Mutating a nanobody against HypA

The target is the bacterial hydrogenase maturation nickel metallochaperone HypA: MHESGLIQALIDTAEAEAATRRAQLVGIELRLGVLAGGSPAHLREHFEHECARRGLAGVELDIRAEPDYPGGIEITGLSLRPLAKSAP

The starting nanobody, numbered sequentially along its chain, is: QVQLQESGGGLVQAGGSLRLSCTYSGQISIGTVIGWFRQAPGKERETVATIIVGYGVTQYADAVKGRFTISRDNAKDTVYLEMNSLKPEDTAVYYCASTLLIGLPGDPTNWGQGTQVTVSS

Co-folded model of the target and the binder:
């Protein structure tokens, strides 16, 4: 399994949702099912590498391995901080 | 909303090959996942393979690794499951379904009607 493309899809999806809500992404909750392959430690390593590559700081990753979940990987929650608004 | 239509099932001898097609219509988002699932009589439905459509990222069940390939043709809005080296235990109704990377607990909401694959020994 090529985890770099998967990590990019996860971060892009999370950031797109944060942008839709006009918020800063500060956390991602993931579910790992039977198809995910690898371990939470390997996934976290790739996530941290990609965050560093993007200059994306302060995003916490909460990973729950769920061997009874029949899928691969899914975002089950986001932690968001509303963006501060400048007065015109 | 994504609508799905499968084709390509049939009867094949062990060791043979088949290709399933899943044609989809509707809006594709950045996190759209399409997958193949199967259910044999008396067994629970299981995930066979998935693809994150916009990225081409694939995942496979251990039982099919090296024998099955999921792929996409975005020009035809179609996802394929190429099945090689088929075994009798691959006999099942195969379903195409769509879901999203982000959402409430991974419930594929749009299922095709299924296509029967029967592998004889």
């Amino acid at each position: 399994m090529h985890e770099s493309g998967l990590i990019q899809a996860l971060i892009d999806t999370a950031e797109a949702e944060a942008a839709t809500r006009r918020a800063q992404l500060v956390g991602i909750e993931l579910r790992l099912g039977v198809l995910a392959g690898g371990s939470p430690a390997h996934l976290r390593e790739h996530f941290e590498h990609e965050c560093a590559r993007r200059g994306l700081a302060g995003v916490e990753l909460d990973i729950r391995a769920e061997p009874d979940y029949p899928g691969g990987i899914e975002i089950t929650g986001l932690s968001l901080r509303p963006l501060a608004k400048s007065a015109p | 909303q994504v609508q799905l239509q499968e084709s390509g099932g049939g009867l094949v001898q062990a060791g043979g090959s088949l290709r399933l097609s899943c044609t989809y219509s509707g809006q594709i988002s950045i996190g759209t996942v399409i997958g193949w699932f199967r259910q044999a009589p008396g067994k629970e439905r299981e995930t066979v393979a998935t693809i994150i459509v916009g990225y081409g990222v694939t995942q496979y069940a251990d039982a099919v690794k090296g024998r099955f390939t999921i792929s996409r043709d975005n020009a035809k809005d179609t996802v394929y499951l190429e099945m090689n080296s088929l075994k009798p235990e691959d006999t099942a109704v195969y379903y195409c379904a769509s879901t999203l990377l982000i959402g409430l607990p991974g419930d594929p909401t749009n299922w095709g009607q299924g296509t029967q694959v029967t592998v004889s020994s």

All structures and binding effects here are predictions from computer-modelled interfaces, not measurements.

Would you expect Gly54Arg, in the nanobody's CDR2 loop, to be a gain or a loss for binding? A predicted gain. Neither glycine nor arginine holds a steady contact with HypA here. Elsewhere, the binder's Ile30 picks up target Thr13 while its Gln59 lets go of target Leu35, but these shifts do not clearly explain the improvement. This variant becomes the current lead.

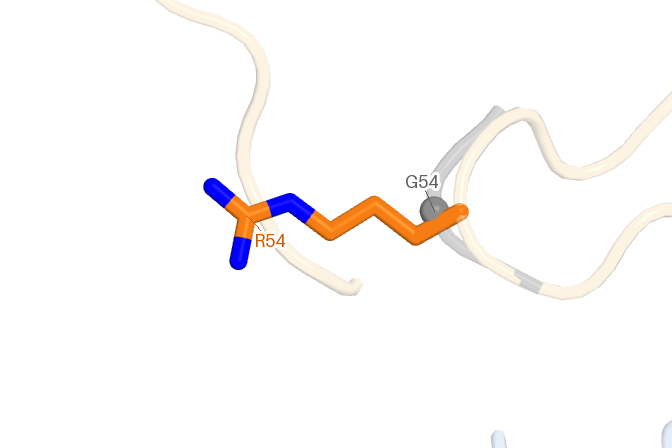
Gly54Arg, with no target residue near enough to draw; close-ups show the old side chain in gray, the new one in orange and target residues in blue. In every panel, a dashed line is a polar contact in that particular model; the text follows the consensus of the predictions, so the two can differ.

Does Leu101Ile, in CDR3, make a better or a worse binder? A far worse one, by prediction. Leu101 rests against Ala9, Leu10 and Thr13 on a target helix, while its backbone hydrogen-bonds to that of Ile75 on a target strand. With isoleucine, no reliable binding arrangement emerges. It is just as greasy but branches closer to the backbone, which suggests that shape matters here. Leucine stays.

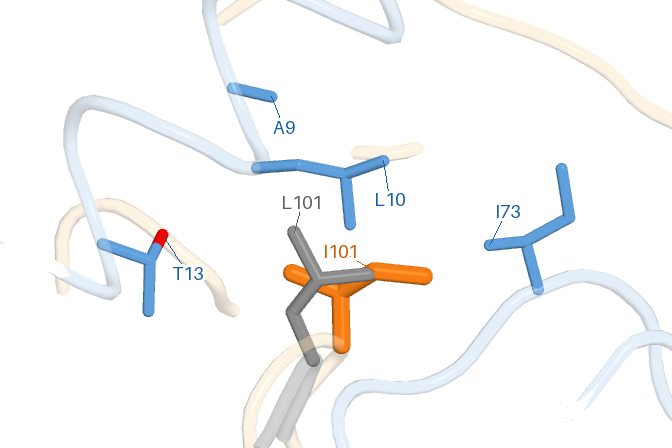
Leu101Ile laid onto the earlier pose, with target Ala9, Leu10, Thr13 and Ile73.

Would Leu101His be worth keeping? No, predicted binding declines sharply, and the nanobody's placement becomes uncertain. A flat, polar ring is probably a poor substitute for leucine against the nonpolar side chains of target Ala9 and Leu10.

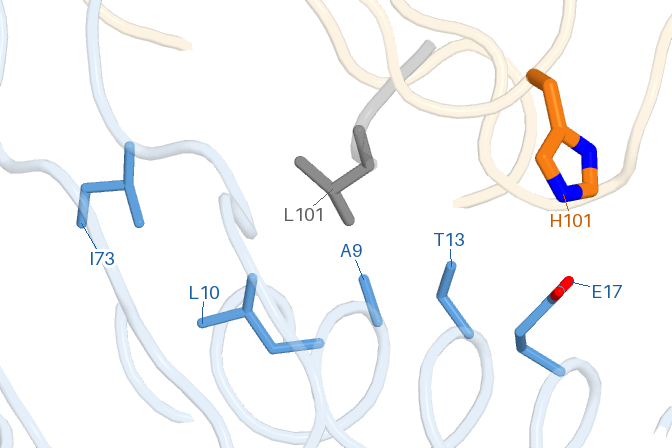
Leu101His overlaid on the earlier pose, with target Ala9, Leu10, Thr13, Glu17 and Ile73.

What is the consequence of Val57Gly, in CDR2? Greatly reduced binding is predicted. Val57 sits against target Gly5 and Leu6, where the lack of a side chain on Gly5 lets a small hydrophobic group approach the helix closely. The variant has no dependable modelled complex, plausibly because glycine removes that packing and loosens the loop. Valine is retained.

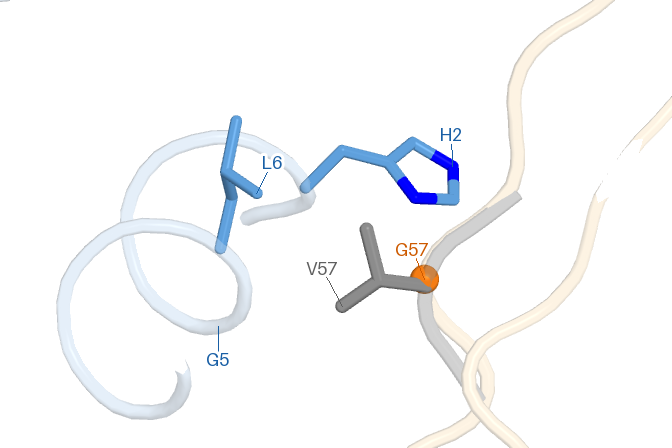
Val57Gly placed on the earlier pose, with target His2, Gly5 and Leu6.

Would you agree or disagree that Leu101Phe binds better than the current lead? Disagree; it is expected to bind much worse, and the model cannot place it with confidence. Phenylalanine keeps the hydrophobic character, but its rigid ring may not fit where leucine lies between the target's helix and strand.

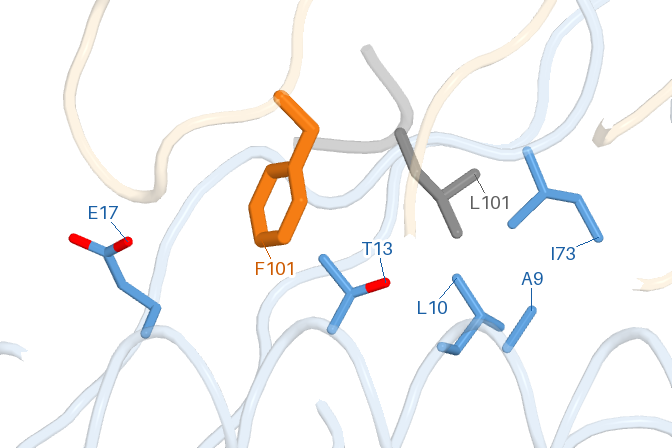
Leu101Phe laid onto the earlier pose, with target Ala9, Leu10, Thr13, Glu17 and Ile73.

What does Leu101Trp do to binding? It severely impairs predicted binding, again leaving no trustworthy arrangement. The largest side chain might crowd target Ala9, Leu10 and Thr13 and disturb the backbone pairing with Ile75. Size cannot be the whole story, though, since isoleucine also fares badly. The current lead is unchanged.

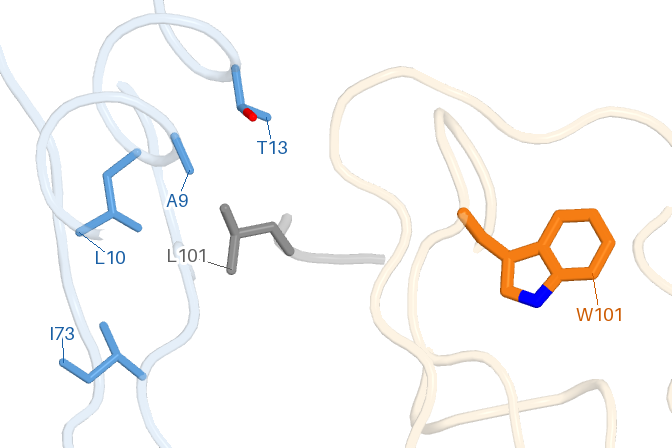
Leu101Trp overlaid on the earlier pose, with target Ala9, Leu10, Thr13 and Ile73.

Is Ile30Arg + Ile102Arg + Leu104Ser a gain or a loss? Seemingly neither; the prediction is a wash. In CDR1, Arg30 keeps target Asp12 and trades Thr13 for Ala16. In CDR3, Ile102 touches target Thr13, Glu17, Ile75 and Leu78, whereas Arg102 keeps Ile75 and forms a salt bridge with Glu17, but sits near the like charge of Arg21. Position 104 only grazes target Glu74 either way, and binder Gln59 regains Leu35. Gains and costs may cancel, and the set is not adopted.

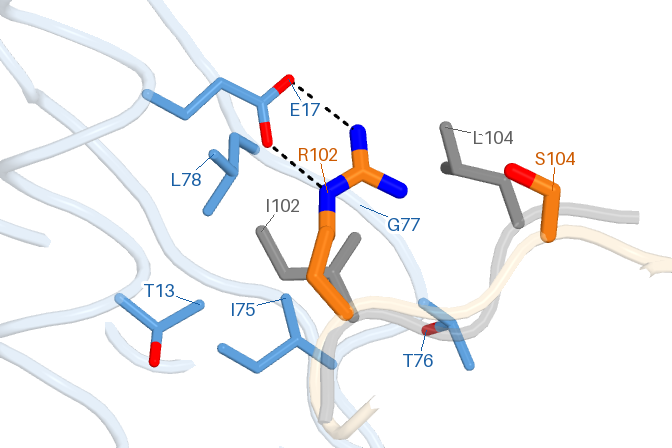
Ile102Arg and Leu104Ser, with target Thr13, Glu17, Ile75, Thr76, Gly77 and Leu78.

Does Val57Thr turn the nanobody into a better or a worse binder? A much worse one in the model, with no settled position on HypA. Threonine has nearly valine's shape but swaps a methyl group for a hydroxyl. Taken with the glycine result, this suggests that the patch at target Gly5 and Leu6 needs nonpolar packing. Valine stays.

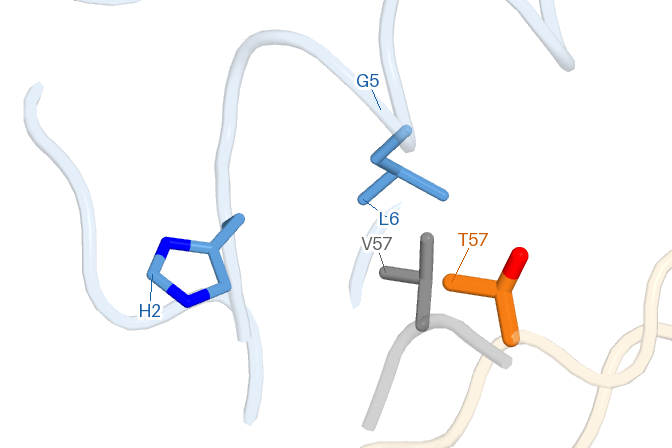
Val57Thr, with target His2, Gly5 and Leu6.

If Gly103Arg were adopted in CDR3, would it be worth keeping? Yes, predicted binding improves greatly. Gly103 offers a backbone hydrogen bond to target Glu74. Arg103 instead lies against Glu74 and pairs backbone to backbone with Ile75, while binder Gln59 recovers Leu35. Replacing flexible glycine may steady the loop along the target strand, and a positive charge suits an acidic neighbor, although no salt bridge appears. The current lead now carries Gly54Arg + Gly103Arg.

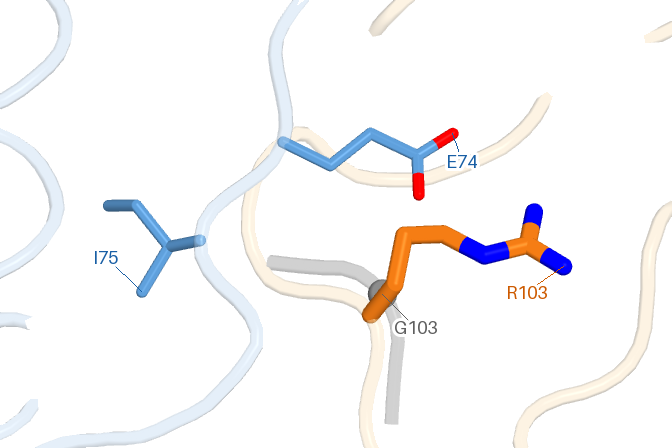
Gly103Arg, with target Glu74 and Ile75.

How would you summarise the effect of Ile30Val? Reduced binding, as computed. Ile30 reaches both Asp12 and Thr13 on the target helix, while valine, one carbon shorter, touches only Thr13. Losing Asp12 is a plausible cause, and the mutation is dropped.

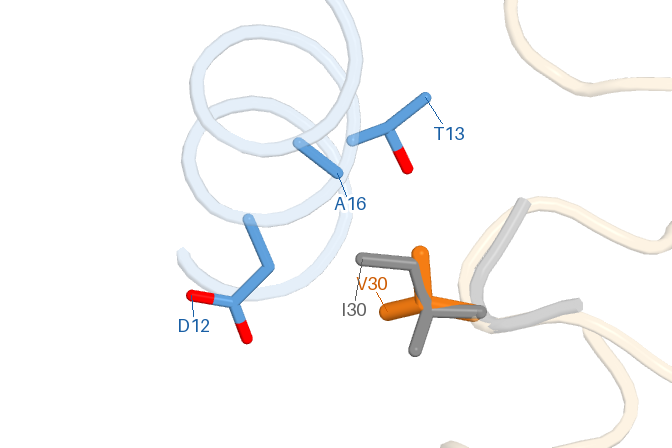
Ile30Val, with target Asp12, Thr13 and Ala16.

Is it fair to say that Thr109Ile, in CDR3, beats the current lead? No; the two are predicted to be about equal. Neither residue makes lasting contact with HypA, so the extra hydrophobic surface apparently has nothing to work against. Threonine remains.

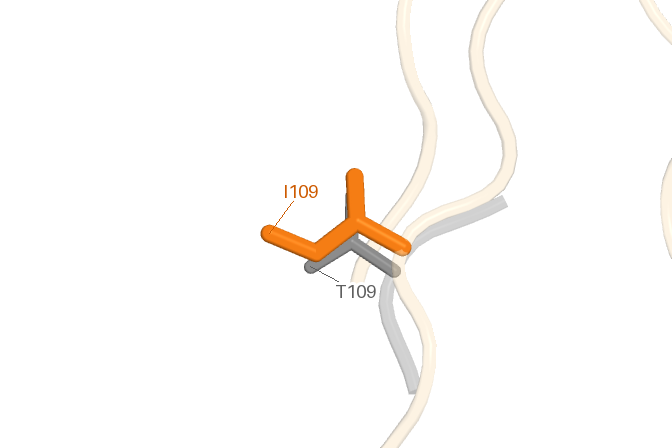
Thr109Ile, with no target residue close enough to be shown.

What does Ile30Asn + Gln59Phe + Ile102Leu do to binding? It enhances predicted binding. In CDR2, Gln59 touches only target Leu35, whereas Phe59 nestles among Leu6, Leu35, Ala36, Gly72 and Ile73, a largely nonpolar patch well suited to an aromatic ring. Asn30 keeps target Asp12 but gives up Thr13, and Leu102 trades Thr13 for Leu78 while keeping Glu17 and Ile75.

Elsewhere, binder Leu104 gains Glu17, Leu101 loses Leu10 and Thr13, and Arg103 no longer rests on Glu74. The phenylalanine is an attractive explanation, but this round cannot separate the mutations. All three join the current lead.

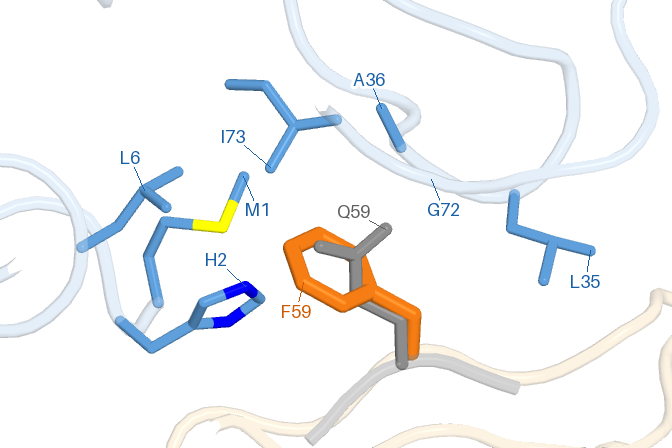
Gln59Phe, with target Met1, His2, Leu6, Leu35, Ala36, Gly72 and Ile73.

Would you call Tyr55Leu + Phe59Gln + Leu101Thr a gain or a loss? A large predicted loss, with no credible complex. In CDR2, Tyr55 lies along target Gln8, Ala9 and Asp12 and hydrogen-bonds to Asp12, which leucine's side chain cannot do. The set also removes the Phe59 ring and puts a small polar residue at 101, beside target Ala9. Any of these could be responsible, and none is kept.

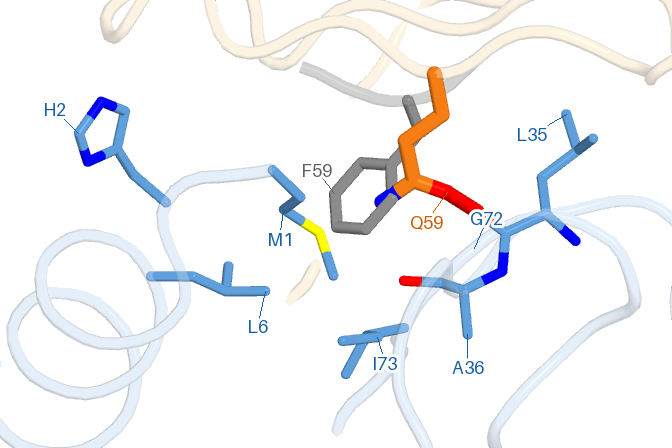
Phe59Gln, with target Met1, His2, Leu6, Leu35, Ala36, Gly72 and Ile73.

Does Phe59Gln + Leu102Ile + Thr109Asp yield a better or a worse binder? A far worse one, according to the model. Gln59 retains only Leu35 of the target patch that phenylalanine covers. Ile102 exchanges target Leu78 for Thr13, and Asp109, like threonine, has no steady contact. Binder Leu101 regains Leu10 and Arg103 regains its backbone bond to Ile75, while Leu104 loses Glu17. The shrunken contact at 59 is a likely contributor, though it is not tested alone. The current lead stands.

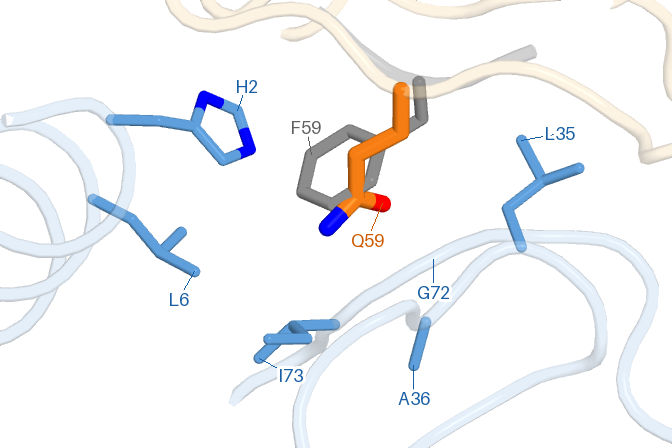
Phe59Gln, with target His2, Leu6, Leu35, Ala36, Gly72 and Ile73.

Would Tyr55Trp be worth adopting? No, computed binding falls steeply. Tryptophan still lies against target Gln8 and Ala9 but loses both the packing and the hydrogen bond with Asp12. An aromatic ring alone seems insufficient, probably because tyrosine's hydroxyl is well placed for that carboxylate.

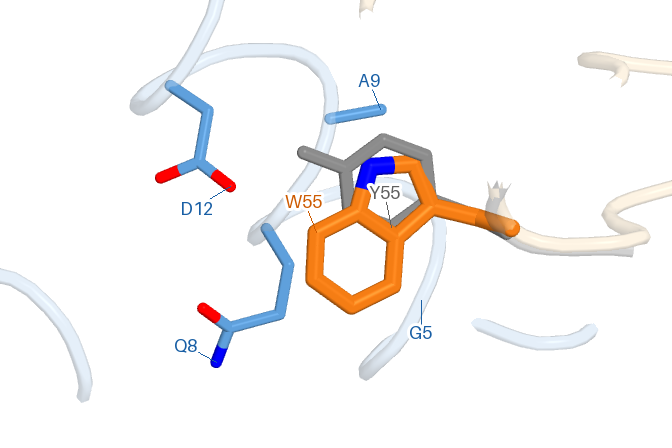
Tyr55Trp, with target Gly5, Gln8, Ala9 and Asp12.

What follows from Tyr55Leu on its own? Much weaker predicted binding, with the nanobody's position left in doubt. Leucine offers neither a flat ring for target Gln8 and Ala9 nor a hydrogen-bond donor for Asp12. This mutation is thus damaging even without the two that accompanied it earlier, and tyrosine stays.

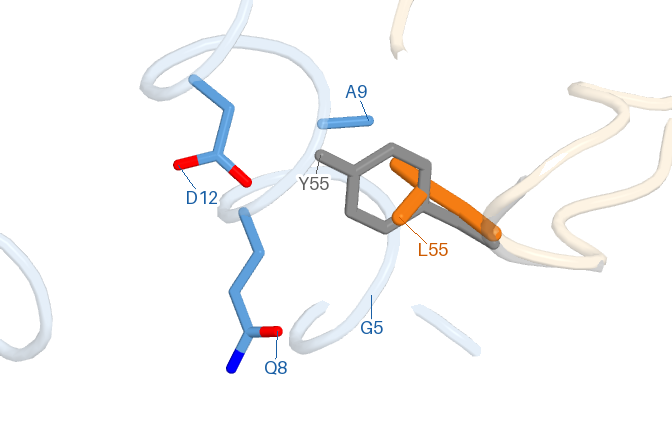
Tyr55Leu laid onto the earlier pose, with target Gly5, Gln8, Ala9 and Asp12.

Would you agree or disagree that Thr58Leu, in CDR2, improves on the current lead? Disagree; it is predicted to bind far worse. Thr58 merely brushes target His2. Leu58 makes backbone hydrogen bonds with target Ile73 and Ile75 and leans on Glu74, but the nanobody is now docked differently. These contacts therefore belong to another arrangement rather than adding to the existing one, and they do not explain why it shifts. Threonine is retained.

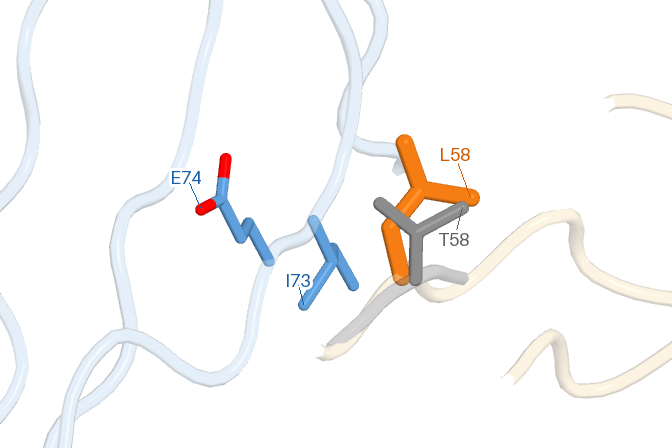
Thr58Leu, with the old binder laid onto the new pose and target Ile73 and Glu74 drawn.

What does Asn30Ser + Phe59Gln + Leu101Pro do to binding? It badly impairs predicted binding, and no convincing complex forms. Serine shortens the side chain that meets target Asp12, and glutamine removes the ring from the patch around Leu35. Proline constrains the backbone and lacks an amide hydrogen, so it may disrupt the pairing with target Ile75. The blame cannot be apportioned, and the set is discarded.

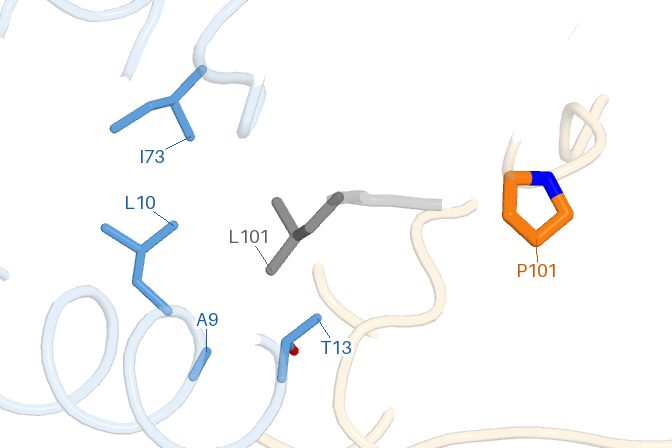
Leu101Pro overlaid on the earlier pose, with target Ala9, Leu10, Thr13 and Ile73.

Is Leu101Tyr, in your view, a gain or a loss? A heavy predicted loss, with no reliable placement on HypA. In the current lead, Leu101 touches target Ala9 and maintains its backbone bond with Ile75. Tyrosine fares like the other rings and isoleucine, which is consistent with a site that depends on leucine's particular shape. Leucine is kept.

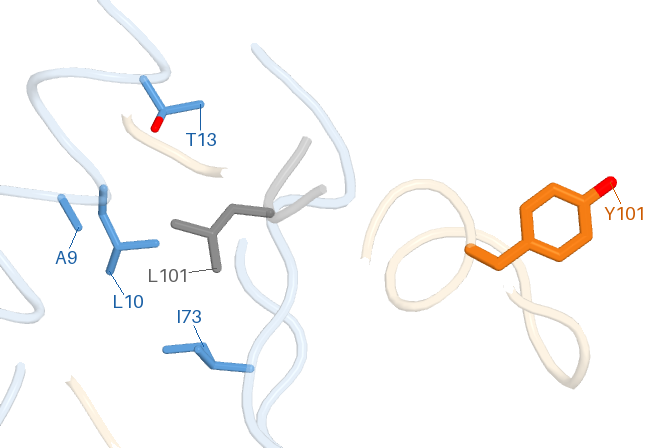
Leu101Tyr placed on the earlier pose, with target Ala9, Leu10, Thr13 and Ile73.

The best design overall carries Ile30Asn + Gly54Arg + Gln59Phe + Ile102Leu + Gly103Arg. It has a confidently modelled interface and is predicted to bind far better than the starting nanobody. Its sequence is: QVQLQESGGGLVQAGGSLRLSCTYSGQISNGTVIGWFRQAPGKERETVATIIVRYGVTFYADAVKGRFTISRDNAKDTVYLEMNSLKPEDTAVYYCASTLLLRLPGDPTNWGQGTQVTVSS

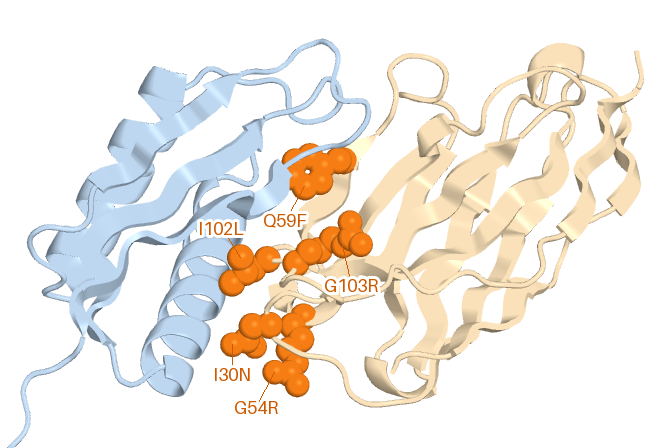
The final complex, with the target in pale blue, the binder in pale orange and side chains that differ from the start as orange spheres.

What, then, does HypA want from a binder? The predictions favor closely fitted, mostly nonpolar packing, anchored by hydrogen bonds. On the binder, they favor leucine at 101, against target Ala9 and backbone-paired with Ile75; tyrosine at 55, bonded to Asp12; and valine at 57, against His2, Gly5 and Leu6. Phenylalanine at 59 covers the patch around Leu35 and Ile73, though its benefit is seen only alongside other mutations. Binder Thr47 and Ile52, never varied, add contacts with Leu35 and Ala9.

Arginine is favored over glycine at binder positions 103 and 54, although neither has a steady target contact in the final model. Positions 30 and 102 appear more tolerant, with the better options at 30 reaching Asp12, and leucine at 102 meeting Glu17, Ile75 and Leu78. The predictions argue against rings or branching near the backbone at 101, glycine or threonine at 57, losing the tyrosine at 55, and leucine at 58, where new contacts come with a different and less favorable docking.